# Side-chain changes in a minibinder against a Solirubrobacter pyridoxamine 5'-phosphate oxidase N-terminal domain-containing protein

Target sequence: MTSLRDLADESFVSLTTFRRSGEGVPTTVWVTADPDGDGLVVMTIDGSGKVKRVRGNPRVTLRPCGRLGKVDDDAPTVEATARVGAFTDRIEQAFKDAYGAEYHVIRGVERLTSDKQRVALHLTAA

Starting binder, 90 residues: RPPKRGAIFPELVEIFDDLEENEERLEEIVSSEALQEELAELIVAAAEGMGEELAEEVEAFRDYLRRRRASAEEFRRALLRLMRRLRQLV

The site on this Solirubrobacter protein combined a nonpolar patch (W30, M43, V105, I106, V109, L112) with charged residues including K50, R67, E102, K116 and R118. The binder approached it mainly through its N-terminal loop and helix 1, with further contacts from helices 2 and 3. All structures and binding outcomes were computed by a predictive model, not measured. Each trial was built on, and compared with, the best design so far, called the baseline.

## Helix 1 and the N-terminal loop

Trial 1 changed D to N at position 18, in helix 1, where the aspartate hydrogen-bonded to target S114 and formed a salt bridge with K116. The change was predicted to be neutral for binding, and the baseline stood. Asparagine kept the hydrogen bond and the packing against K116, suggesting that the charge was dispensable.

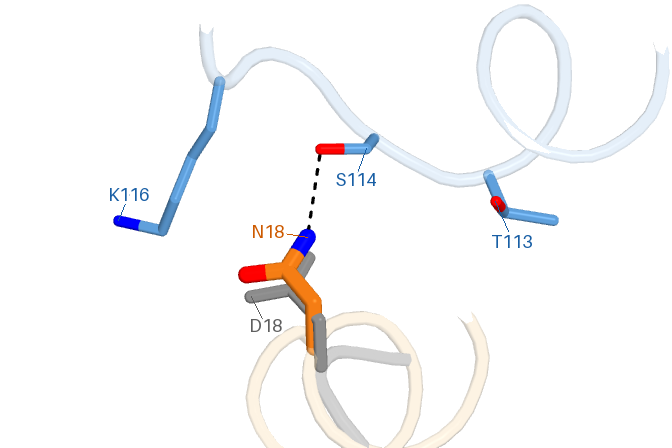
D to N at position 18 near target S114 and K116, with the old side chain gray, the new one orange and target residues blue. Each close-up shows one of several predicted models, with close polar atoms joined by dashes; the text goes by what most predictions agree on, which may be fewer bonds.

Trial 2 changed F to H at position 9, a helix 1 residue that packed against target R67 and L68. Modelled target engagement fell, and the change was dropped. Histidine lay against target W30, M43 and I106 instead, and neighboring binder contacts rearranged. The more polar ring probably anchored the start of the helix less well.

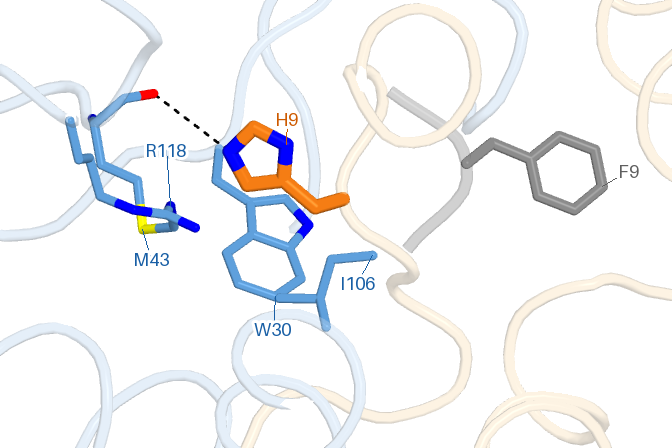
F to H at position 9 with target W30, M43, I106 and R118, the old binder overlaid on the new pose.

Trial 3 changed G to N at position 6, in the loop, whose backbone hydrogen-bonded to target E102. This was a predicted winner for binding and became the baseline. The contact was unchanged and did not explain the gain; replacing flexible glycine may have steadied the loop.

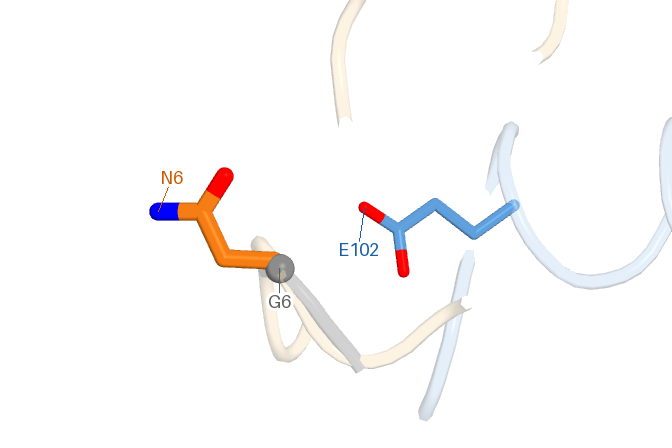
G to N at position 6 beside target E102.

Trial 4 changed R to N at position 1 and L to F at position 19. The terminal arginine formed a salt bridge with target D9, and the helix 1 leucine packed against T113. The computed effect on binding was favorable, and both changes were carried forward. Binder N1 had no persistent contact, while F19 still met T113. The larger ring may have covered that surface better, but neither change was tested alone.

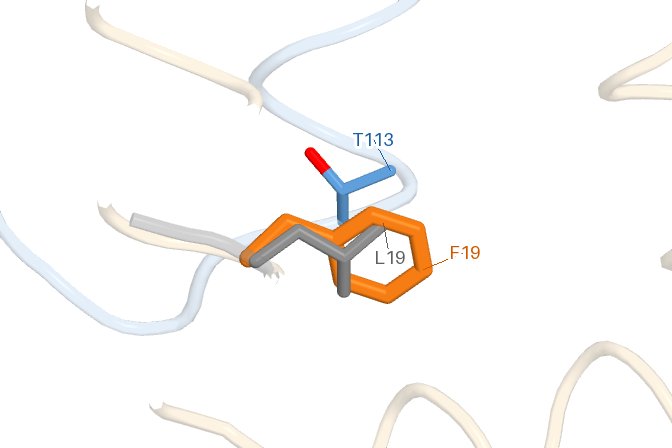
L to F at position 19 beside target T113.

Trial 5 changed N to G at position 6 and A to S at position 7. Both backbones hydrogen-bonded to target E102, and the alanine also bonded to W30 and packed against F12, W30 and Y99. The pair was predicted to destabilize binding and was discarded. Both new residues only grazed the target, and those hydrogen bonds disappeared. Added flexibility, or a hydroxyl among aromatic rings, may have unseated the loop.

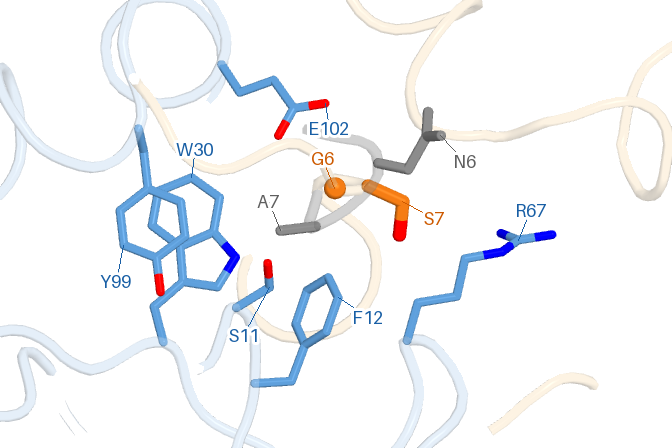
N to G at position 6 and A to S at position 7 near target F12, W30, Y99 and E102.

Trial 6 revisited D to N at position 18, where the aspartate still engaged target S114 and K116. Predicted engagement was comparable to the baseline, which was retained. Asparagine hydrogen-bonded to both residues and packed against I45, apparently compensating for the salt bridge.

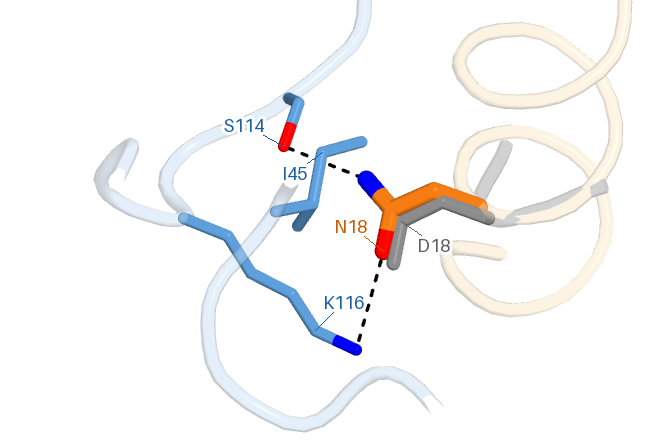
D to N at position 18 with target I45, S114 and K116.

## Helices 2, 3 and 5 and the loops

Trial 7 changed I to H at position 29, in helix 2, and L to T at position 89, in helix 5. The isoleucine lay at the fringe of target L112 and T113, and the leucine brushed L68. The pair was a heavy loser for predicted binding and was rejected. Binder H29 packed against T113 and T89 still brushed L68, so the contacts offered little explanation. Losing two hydrophobic side chains may have disturbed the binder's own packing.

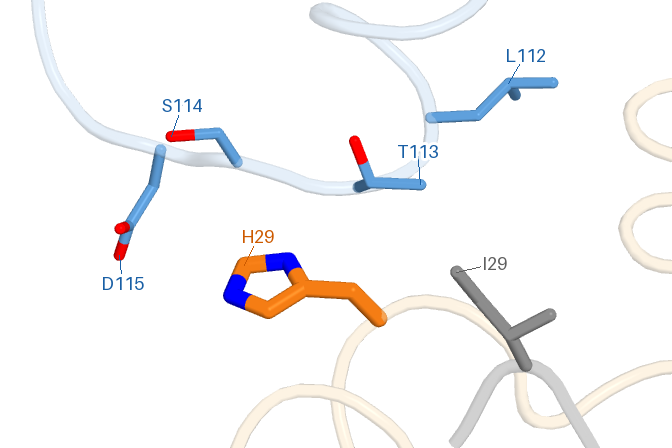
I to H at position 29 near target L112 and T113, the old binder overlaid on the new pose.

Trial 8 changed A to G at position 45 and L to N at position 89. The helix 3 alanine packed against target V105, while the leucine made only glancing contact with L68. The modelled effect on binding was unfavorable, and neither change was kept. Binder G45 scarcely reached V105, and N89 remained peripheral. Glycine removes a methyl group and tends to weaken helices, although the polar residue at 89 could also have contributed.

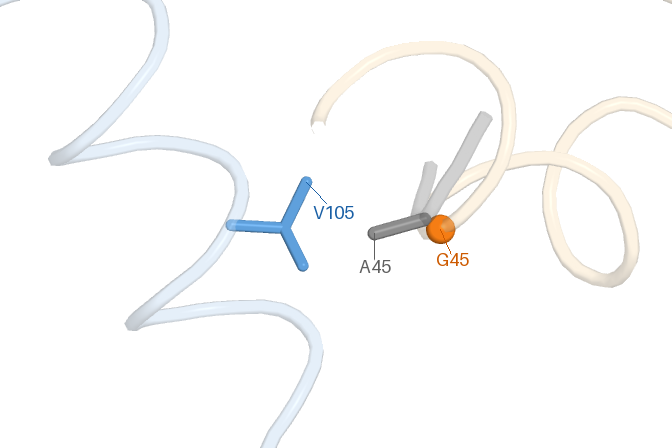
A to G at position 45 beside target V105.

Trial 9 changed only N to G at position 6, the loop residue whose backbone bonded to target E102. The change was computed to destabilize binding, so asparagine stayed. The hydrogen bond survived. Mirroring trial 3, this pointed to loop conformation as the likely cause.

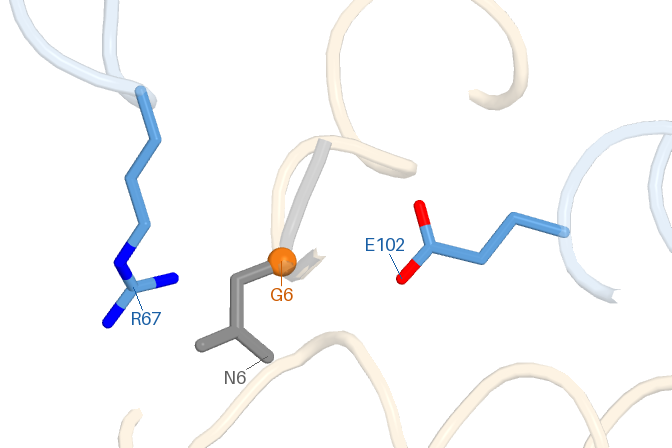
N to G at position 6 with target R67 and E102.

Trial 10 changed E to G at position 53, in the loop after helix 3, where glutamate formed a salt bridge with target R67. Modelled engagement was comparable to the baseline, and the change was not adopted. Glycine made no lasting contact, and binder F9 also lost its packing against R67. The salt bridge evidently added little, as is common for ion pairs exposed to water.

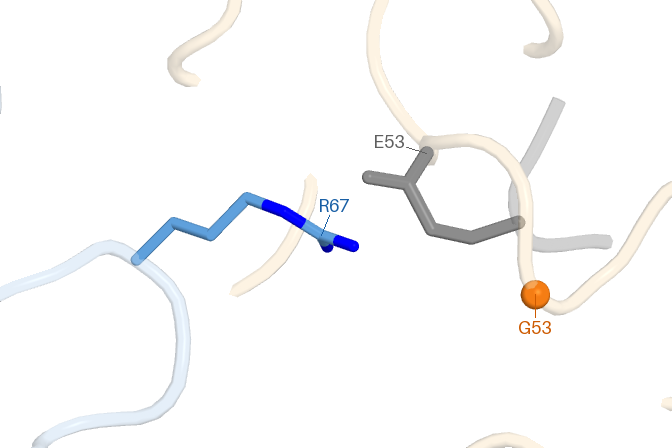
E to G at position 53 near target R67.

## Helix 1 and the surrounding contacts

Trial 11 changed E to Y at position 11 and E to D at position 53. Binder E11, in helix 1, packed against target W30, M43 and I106 and paired with R118, while E53 paired with R67. The combination was a predicted loser for binding and was set aside. Tyrosine kept the packing but lost the salt bridge, whereas D53 kept its own. Since position 53 had tolerated glycine, the bulky, uncharged tyrosine was the likelier cause, though it was not isolated.

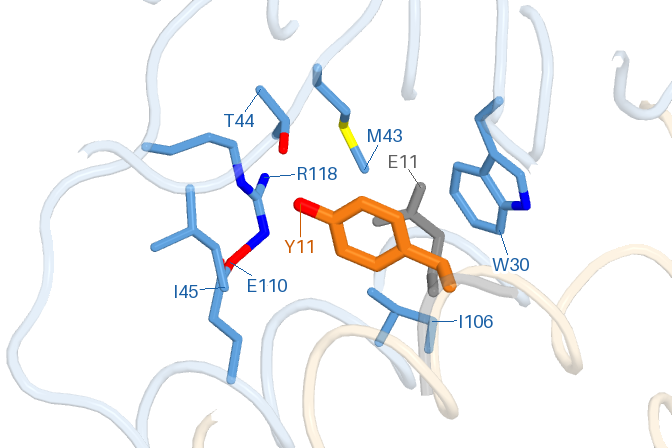
E to Y at position 11 with target W30, M43, I106 and R118.

Trial 12 changed L to Q at position 39 and G to N at position 49, both in helix 3. The leucine packed against target L112, and the glycine lay just within reach of E102. The predicted effect on binding was strongly unfavorable, and the baseline stood. The model could not place this variant reliably, so its contacts were unknown. Glutamine may have spoiled a hydrophobic contact, or asparagine may have crowded position 49.

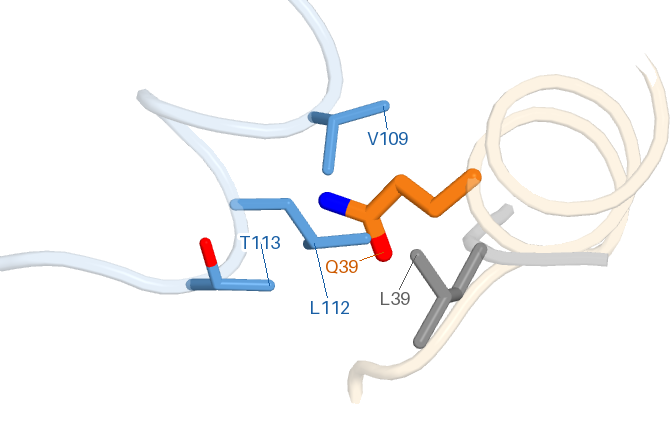
L to Q at position 39 near target V109, L112 and T113, the variant overlaid on the earlier design's pose.

Trial 13 changed I to A at position 8, in helix 1, and M to L at position 50, in helix 3. The isoleucine packed against target E102, V105 and I106, with a backbone hydrogen bond to E102; the methionine skimmed R67. The pair was predicted to stabilize binding and became the baseline. Binder A8 retained only the E102 contacts, the L50 backbone bonded to R67, and K4 gained a hydrogen bond to target Y99. A smaller residue at 8 may have let the binder settle differently, but the credit could not be divided.

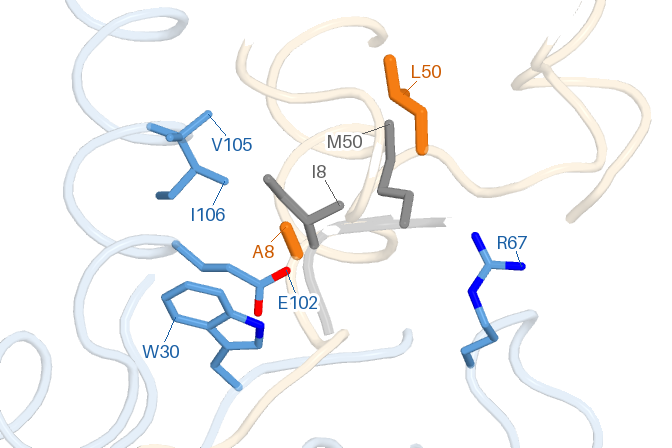
I to A at position 8 and M to L at position 50 with target R67, E102, V105 and I106.

Trial 14 changed F to I at position 9 and R to E at position 25. The phenylalanine rested on target R67 and L68, while the helix 2 arginine bonded to the L112 backbone and packed against T113. Computed engagement fell sharply, and both changes were dropped. No dependable pose emerged. Isoleucine lacks a flat aromatic face and glutamate cannot donate arginine's hydrogen bond, so either could have been responsible.

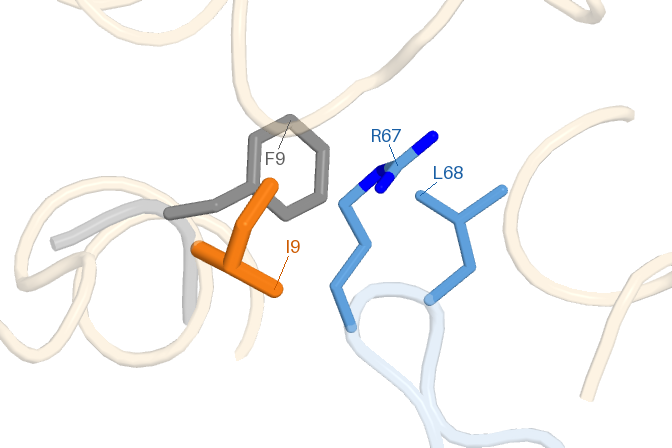
F to I at position 9 near target R67 and L68.

Trial 15 changed E to D at position 11 and G to D at position 49. The glutamate lay against target W30, M43 and I106 and paired with R118; the glycine backbone now bonded to R67. The pair lost heavily in predicted binding and was rejected. Binder D11 kept the salt bridge and the I106 contact but no longer reached W30 or M43. D49 kept its backbone bond but sat against target E102. Lost packing and repulsion between like charges were both plausible causes.

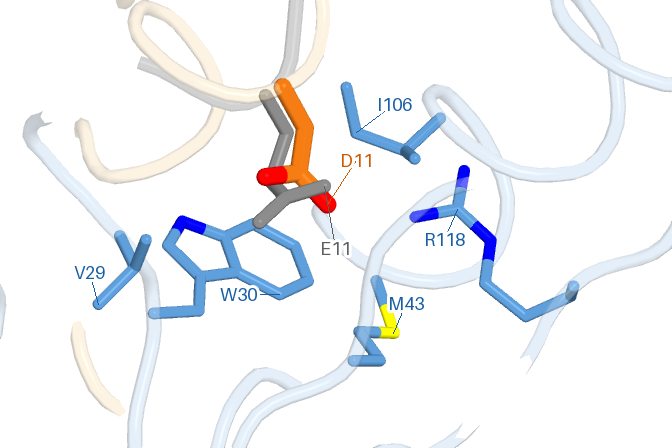
E to D at position 11 with target W30, M43, I106 and R118.

Trial 16 changed A to S at position 7 and F to L at position 19. The alanine packed against target F12 and Y99, with backbone bonds to W30 and E102, and the phenylalanine covered T113. The modelled effect on binding was strongly unfavorable, and neither change was kept. The new residues preserved these contacts and S7 added packing against W30, leaving the size of the loss unexplained. It was consistent with a preference for alanine at 7, phenylalanine at 19, or both.

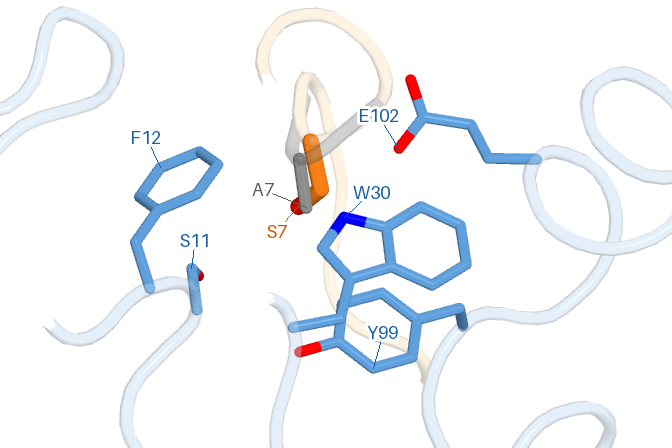
A to S at position 7 with target F12, W30, Y99 and E102.

Trial 17 changed N to G at position 6 and D to N at position 18. The asparagine backbone bonded to target E102, and the aspartate engaged I45, S114 and K116. The pair was predicted to destabilize binding, and the baseline stood. Binder G6 kept its bond, N18 exchanged the salt bridge for a hydrogen bond, and E14 lost its bond to the target I45 backbone. Given the earlier single changes, glycine was the probable cause.

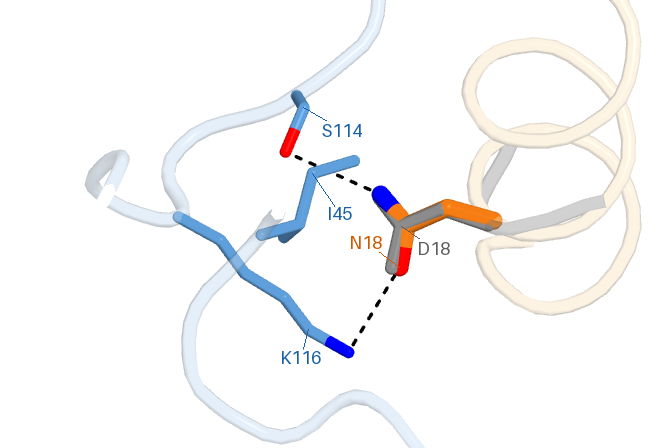
D to N at position 18 beside target I45, S114 and K116.

## The interface as a whole

The best design came from trial 13 and carried N1, N6, A8, F19 and L50. Its predicted binding was far better than that of the start, and its interface was modelled with confidence.

Final binder: NPPKRNAAFPELVEIFDDFEENEERLEEIVSSEALQEELAELIVAAAEGLGEELAEEVEAFRDYLRRRRASAEEFRRALLRLMRRLRQLV

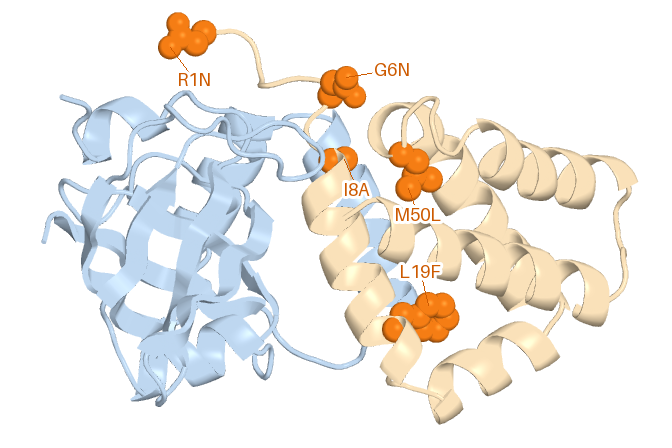
The final complex, with the target pale blue, the binder pale orange and side chains that differ from the start as orange spheres.

The predictions favored a loop and first helix held against target W30 and E102, with asparagine over glycine at binder position 6 and phenylalanine over histidine at 9, facing R67 and L68. Evidence from paired changes also favored alanine at 7 and 8, phenylalanine at 19 and leucine at 50. At 11, glutamate appeared to supply both the length to pack against W30 and M43 and the charge to pair with R118.

Binder K4, E14 and the hydrophobic L12, I15, F16 and L42 also carried the modelled interface, but were never varied. The salt bridges from 18 and 53 appeared dispensable. Subject to the ambiguity of paired changes, the predictions favored keeping R25 and A45, and avoiding polar replacements at 29, 39 and 89 and added bulk or negative charge at 49, near target E102.